The target is a bacterial plasmid stabilization protein.

Target sequence: MTHVRFAPEVPDELAEAVLWYEARRQGLGSEFLDEVQATLPLIGRHPRSFPRLQDVDATLEIRRALLARFPYALVFLVREDEARVLAVAHAKRRPGYWLSRVRR

Starting nanobody, numbered sequentially along its chain: QVQLVESGGGMVQPGGSLRLSCAASGFINSKSVGAWVRRAPGKGPEWVSTIFGKSDKTYYADSVKGRFTISRDNAKNTLYLQMNSLKPEDTALYYCARLTDLLLIWLLLRGRYWGQGTQVTVSS

This is the structural model for those sequences.
């Protein structure tokens, strides 16, 4: 099992997304968070079952887990014993805005 | 252990204003997240507003946006909620929270906070 960790920016990024949905409708932020929390164990158990991003440095194994009900993805870096979540990325965010987080 | 005390509630007519206060009785990390939650009669907890300690960004439920303003005074360890243009639908017991991590936000959204609160009643 691969250990899943968050880059330092991700907790606040996640919290802001949750609150954005909760502002729209009571309980919607909780549904969003639940889906993220359900996806994290899948990343830990089967990190390579998720599509690999091709437009990055070939030495970096970066993959993307799309959420089913929300236009967000968990972008993560795969290593031998770790999957590091680099972003909770809205589909309309500029691709690669999280690249600076690889070194953290 | 830090204790939070809500105050400033009361009875007010529709269109009125109230300012709620949330005083901490101990050390509060200045980077902590401040939040207000309310509970109307017969309903579960509803998130109202949040202010992030790191960025001062504020967020509001759509039902209160434009009418309510969250703020804080770190020197006084106090969180505020200015409520203007109050409606009967705003009648509720109001609670504050100070959060240090994502899990605590999850608890807030799931209605697990059960402090004393301060009552706001809006009726003609």
């Amino acid at each position: 099992m691969t250990h899943v960790r968050f880059a330092p920016e991700v907790p606040d990024e996640l919290a802001e997304a949750v609150l954005w949905y909760e502002a729209r409708r009571q309980g919607l932020g909780s549904e969003f968070l639940d889906e993220v929390q359900a996806t994290l164990p899948l990343i830990g158990r089967h990190p390579r079952s998720f599509p690999r991003l091709q437009d990055v440095d070939a030495t970096l194994e970066i993959r993307r887990a799309l959420l089913a009900r929300f236009p967000y993805a968990l972008v993560f870096l795969v290593r031998e014993d770790e999957a590091r979540v680099l972003a909770v990325a809205h589909a309309k965010r500029r691709p690669g805005y999280w690249l600076s987080r690889v070194r953290r | 252990q830090v204790q939070l005390v809500e105050s400033g509630g009361g009875m007010v007519q529709p269109g009125g204003s109230l300012r709620l206060s949330c005083a901490a009785s101990g050390f509060i990390n200045s980077k902590s997240v401040g939040a207000w939650v309310r509970r109307a009669p017969g309903k579960g907890p509803e998130w109202v507003s949040t202010i992030f300690g790191k960025s001062d960004k504020t967020y509001y439920a759509d039902s209160v946006k434009g009418r309510f303003t969250i703020s804080r005074d770190n020197a006084k360890n106090t969180l505020y909620l200015q409520m203007n243009s109050l409606k009967p639908e705003d009648t509720a017991l109001y609670y504050c929270a100070r959060l240090t991590d994502l899990l605590l936000i999850w608890l807030l959204l799931r209605g697990r906070y059960w402090g004393q609160g301060t009552q706001v009643t809006v009726s003609s």

All structures and changes in binding described here are computed, not measured.

Problem: How does the starting binder respond to F52L in CDR2 with W106S and L109R in CDR3?

Solution: Predicted binding is essentially unchanged, so the start remains the baseline. Phe52 lies against the target's helical Ala15, Glu16 and Leu19, whereas Leu52 meets Asp12 and Glu16 in a shifted pose. Ser106 loses tryptophan's contacts with target Leu33 and Gln37, and position 109 moves from target Glu22 to Ser30.

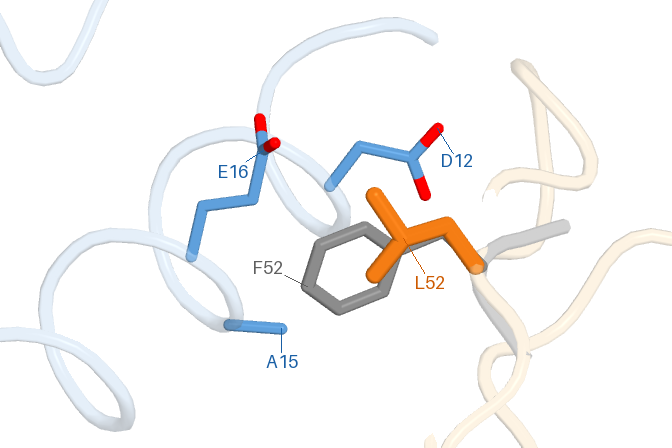
F52L near target Asp12, Ala15 and Glu16, with the old side chain overlaid in gray, the new one orange and target residues blue. Dashes in these pictures mark polar contacts in a single prediction; the discussion ignores those that don't recur across predictions.

Problem: What does S32N do in CDR1?

Solution: The design ranks worse and is dropped. Binder Ser32 has no stable target contact and the variant cannot be placed reliably, so contacts do not explain the loss.

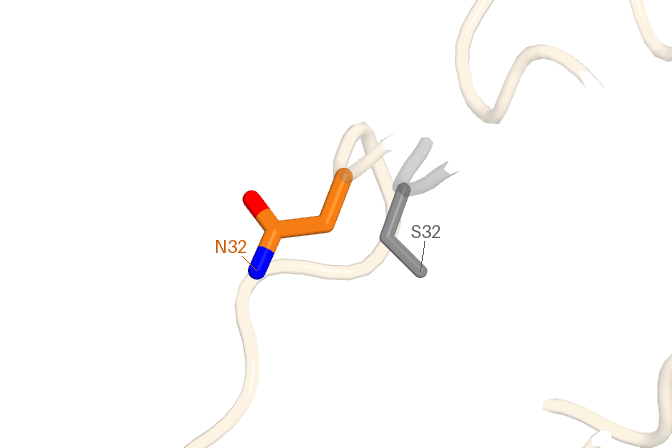
S32N, with no target residue close enough to draw.

Problem: What follows from F52D, Y59F and R110F?

Solution: A large predicted loss, with no dependable pose. In the baseline, binder Tyr59 rests on target Glu16 and Leu19, and binder Arg110 forms a salt bridge with target Asp34. Losing that bridge or placing Asp52 near the acidic Glu16 could be costly, but neither effect is isolated.

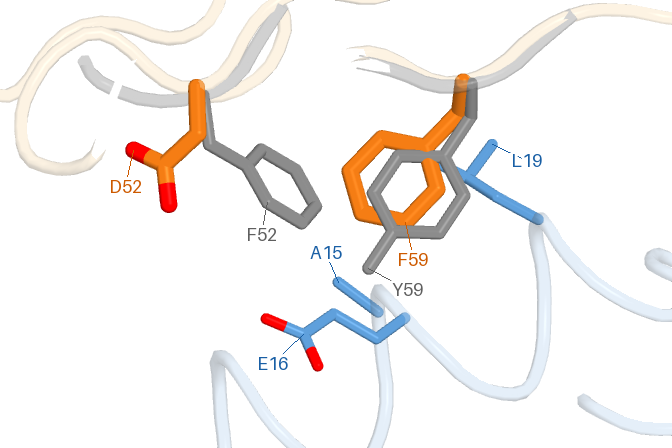
F52D and Y59F, overlaid on the earlier pose beside target Ala15, Glu16 and Leu19.

Problem: How do the CDR3 substitutions D101I, I105F and L109Y fare?

Solution: They are predicted to strengthen binding, and this design becomes the baseline. Asp101 has no steady partner, but Ile101 reaches target Ala15 and Leu19. Where Ile105 only grazes the target, Phe105 covers its Val18, Leu19, Glu22 and Ser30. Tyr109 trades leucine's contact with target Glu22 for Ser30 and a hydrogen bond to Asp34. Fuller burial of the nonpolar helix face probably helps, though the three substitutions share the credit.

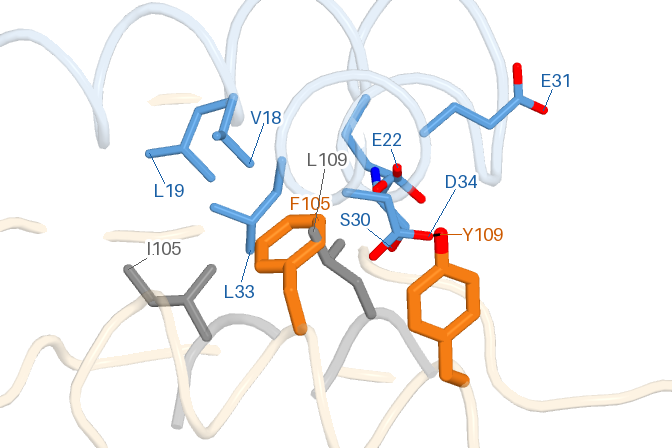
I105F and L109Y among target Val18, Leu19, Glu22, Ser30, Glu31, Leu33 and Asp34.

Problem: What is the effect of W106N in CDR3?

Solution: Predicted binding is improved, and Asn106 is carried forward. Neither side chain holds a steady target contact in this background, so the benefit may be indirect. Binder Arg110 regains its salt bridge with target Asp34, and a backbone hydrogen bond to target Gln26 passes from binder Pro45 to Trp47.

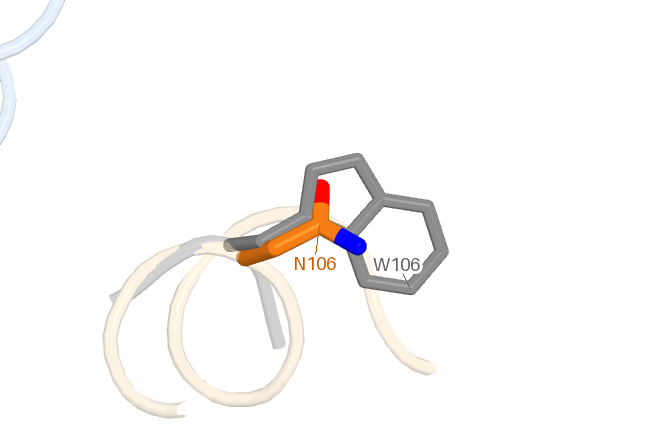
W106N, with no target residue within drawing range.

Problem: What happens with F52L alone?

Solution: It is predicted to weaken binding greatly. Leu52 keeps target Asp12 and Glu16 but lets go of Ala15 and Leu19. The pose shifts, and framework Trp47 loses target Glu22 and Ala23. Leucine is hydrophobic too, but it seems unable to cover this patch as the broader ring does.

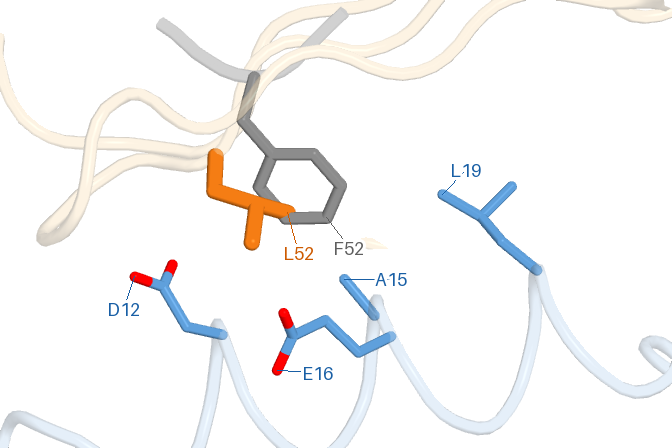
F52L beside target Asp12, Ala15, Glu16 and Leu19.

Problem: Where does a design with F52N, F105G and Y109S rank?

Solution: Far worse than the baseline, and its placement is uncertain. Three aromatic rings disappear together, including that of Tyr109, which in the current baseline hydrogen-bonds to target Glu22 and the Gly27 backbone. The small replacements probably leave too little surface for packing.

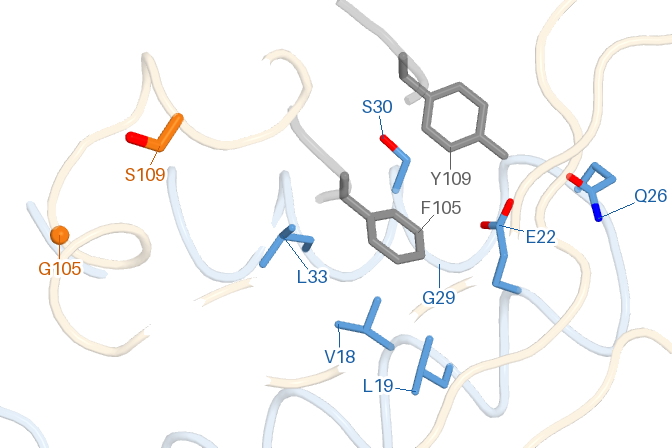
F105G and Y109S on the earlier pose, with target Val18, Leu19, Glu22, Gln26, Gly29, Ser30 and Leu33.

Problem: What do F52L, K57R and Y109G do together?

Solution: Predicted binding is reduced. Arg57 preserves lysine's salt bridge with target Glu16, but Leu52 only brushes target Ala15 and Leu19, and Gly109 keeps none of tyrosine's contacts. Binder Phe105 also loses target Gly29 and Ser30, so thinner packing is a likely cause.

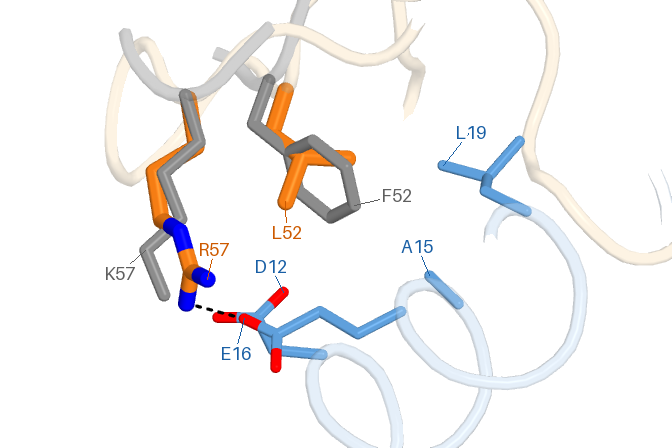
F52L and K57R near target Asp12, Ala15, Glu16 and Leu19.

Problem: How does the baseline respond to K57T, F105I and L108H?

Solution: With a large predicted loss and no trustworthy pose. Thr57 lacks the charge to pair with target Glu16, and Ile105 gives up a ring that spans two target helices. Binder Leu108 only skims target Glu22, so its replacement may matter less, although this design cannot separate the three.

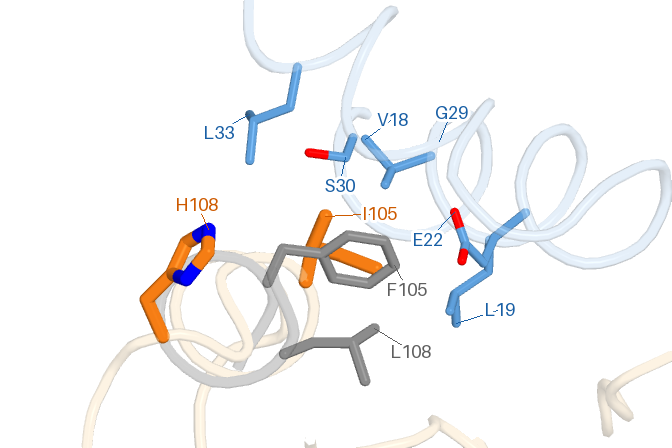
F105I and L108H with target Val18, Leu19, Glu22, Gly29, Ser30 and Leu33.

Problem: What comes of F52R, K57R and Y109G?

Solution: The set is predicted to impair binding severely, and no reliable complex emerges. Arg52 might seem suited to target Asp12 and Glu16, but the position also faces nonpolar Ala15 and Leu19, where a charge may be hard to bury. Removing binder Tyr109 could add to the cost.

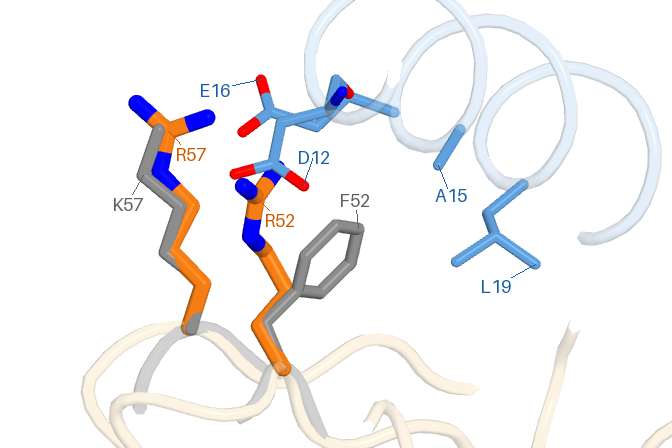
F52R and K57R on the earlier pose, beside target Asp12, Ala15, Glu16 and Leu19.

Problem: How do F52L, K54R and Y109E compare with the baseline?

Solution: This design ranks worse. Unlike the unengaged Lys54, Arg54 forms a salt bridge with target Glu9, though it also approaches the like-charged target Arg104. The pose shifts, Leu52 leaves target Ala15 and Leu19, and Glu109 finds no lasting partner. The new contacts apparently fail to repay those lost.

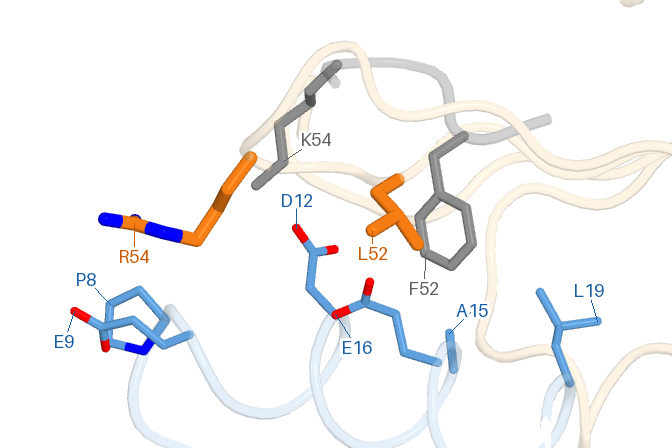
F52L and K54R with target Pro8, Glu9, Asp12, Ala15, Glu16 and Leu19.

Problem: What results from L102R, Y109D and R110P in CDR3?

Solution: Predicted binding is sharply reduced, and the binder cannot be positioned with confidence. Arg102 puts a charge where leucine touches target Leu33, and Asp109 puts an acid where tyrosine meets target Glu22. Pro110 cannot form the salt bridge to target Asp34 and may distort the loop. Any of these could contribute.

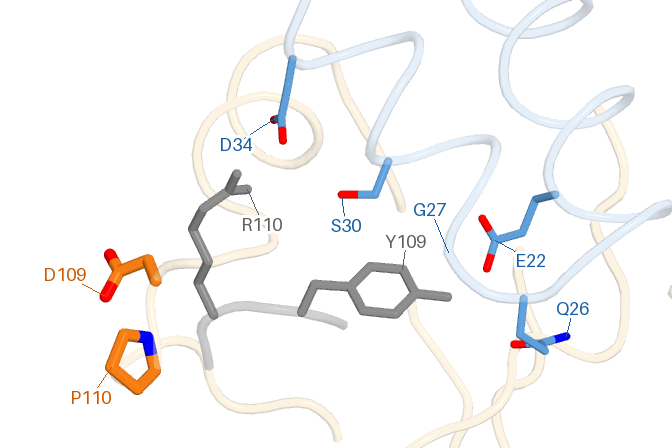
Y109D and R110P on the earlier pose, near target Glu22, Gln26, Gly27, Ser30 and Asp34.

Problem: What about F52L, Y59M and Y109D?

Solution: The design ranks about level, and the baseline stays. Leu52 again misses target Ala15 and Leu19, but Met59 adds target Trp20 to tyrosine's contacts, and Asp109 hydrogen-bonds to target Ser30. These contacts may offset the missing rings, suggesting that the cost of Leu52 depends on its companions.

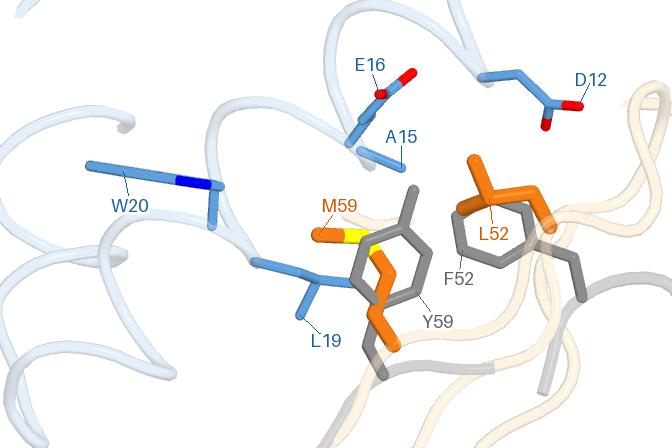
F52L and Y59M beside target Asp12, Ala15, Glu16, Leu19 and Trp20.

Problem: What does R110K change?

Solution: Predicted binding is about the same, and the substitution is not kept. Lys110 retains the positive charge but loses the salt bridge with target Asp34, which suggests that this bridge contributes little.

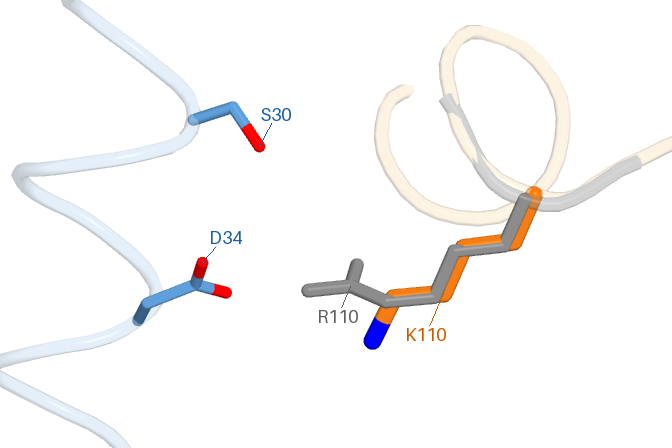
R110K near target Ser30 and Asp34.

Problem: How does the combination S32N, I101V and L102T fare?

Solution: It brings a predicted gain and becomes the baseline. Val101 keeps isoleucine's contacts with target Ala15 and Leu19 and adds Val18, while Thr102 still touches target Leu33. Smaller side chains may let CDR3 settle more snugly. Binder Asn32, unfavorable alone in the starting design, makes no steady contact, and its role is unclear.

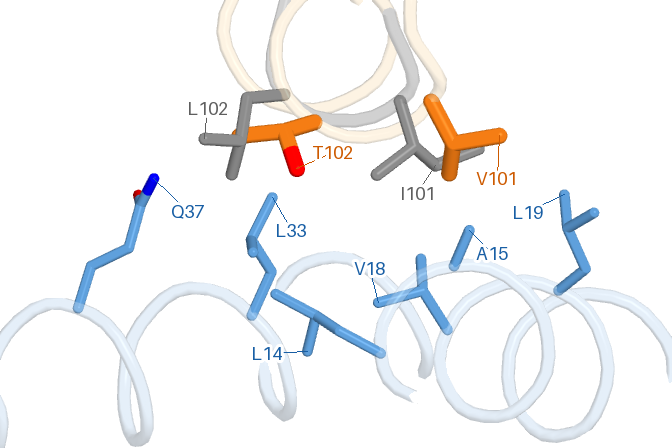
I101V and L102T among target Leu14, Ala15, Val18, Leu19, Leu33 and Gln37.

Problem: What does F52L do on this baseline?

Solution: It causes a large predicted loss. Position 52 exchanges target Ala15 and Leu19 for Asp12 while keeping Glu16. As the binder shifts, its framework loses contacts with target Gln26 and Glu22, supporting the idea that the ring helps hold the pose.

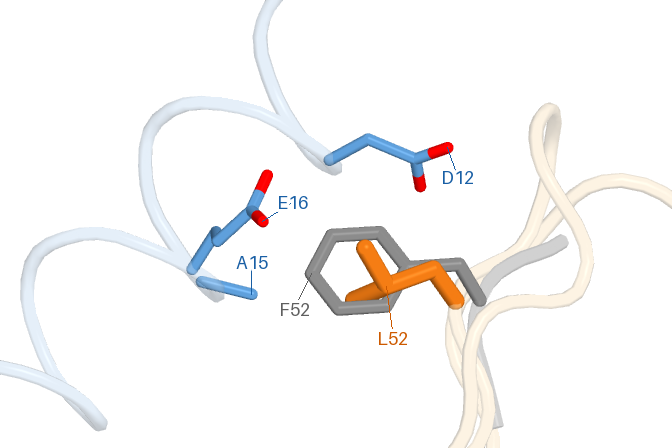
F52L with target Asp12, Ala15 and Glu16.

Problem: How do F52L, K54S and K57R in CDR2 affect the design?

Solution: It ranks far worse, with no credible pose to inspect. Binder Lys54 has no steady contact to lose, and Arg57 pairs with target Glu16 in an earlier design. F52L is therefore the likeliest cause, though it is not isolated here.

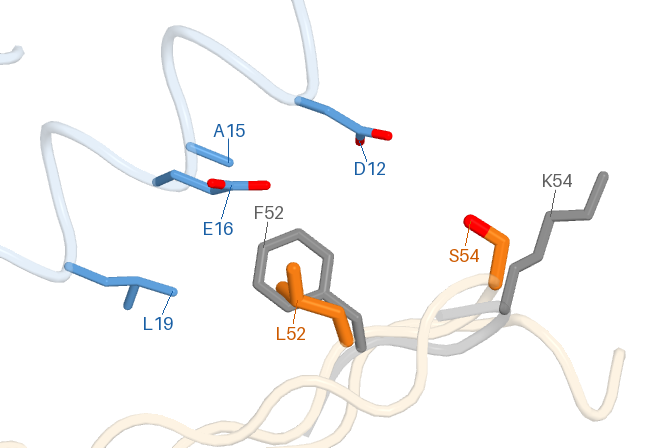
F52L and K54S on the earlier pose, near target Asp12, Ala15, Glu16 and Leu19.

The best design carries S32N, D101V, L102T, I105F, W106N and L109Y. It ranks far better than the start, and its interface is predicted with confidence.

Final sequence: QVQLVESGGGMVQPGGSLRLSCAASGFINSKNVGAWVRRAPGKGPEWVSTIFGKSDKTYYADSVKGRFTISRDNAKNTLYLQMNSLKPEDTALYYCARLTVTLLFNLLYRGRYWGQGTQVTVSS

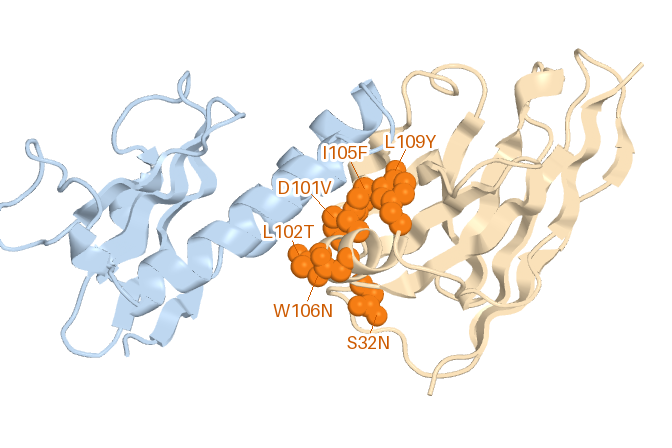
The final complex, with the target pale blue, the binder pale orange and side chains that differ from the start as orange spheres.

The predictions favor a binder that covers the target's helix face at Ala15, Val18 and Leu19 with nonpolar side chains. On the binder, that means aromatic rings at Phe52 and Phe105 and a compact hydrophobic residue at 101, supported by Trp47, Thr50 and Tyr59. Leucine or threonine at 102 reaches target Leu33.

Around this core, the favored design pairs binder Lys57 with target Glu16 and binder Asp62 with target Arg24. Its Tyr109 rests on target Ser30, though that ring's other contacts vary. Binder position 106 does better with asparagine than tryptophan, and 110 accepts arginine or lysine.

The predictions chiefly discourage replacing Phe52: even leucine is a large loss on its own and at best breaks even in combination. Designs that remove the ring at 105 or place a charge at 52 or 102 also rank far worse, though each carries other substitutions too.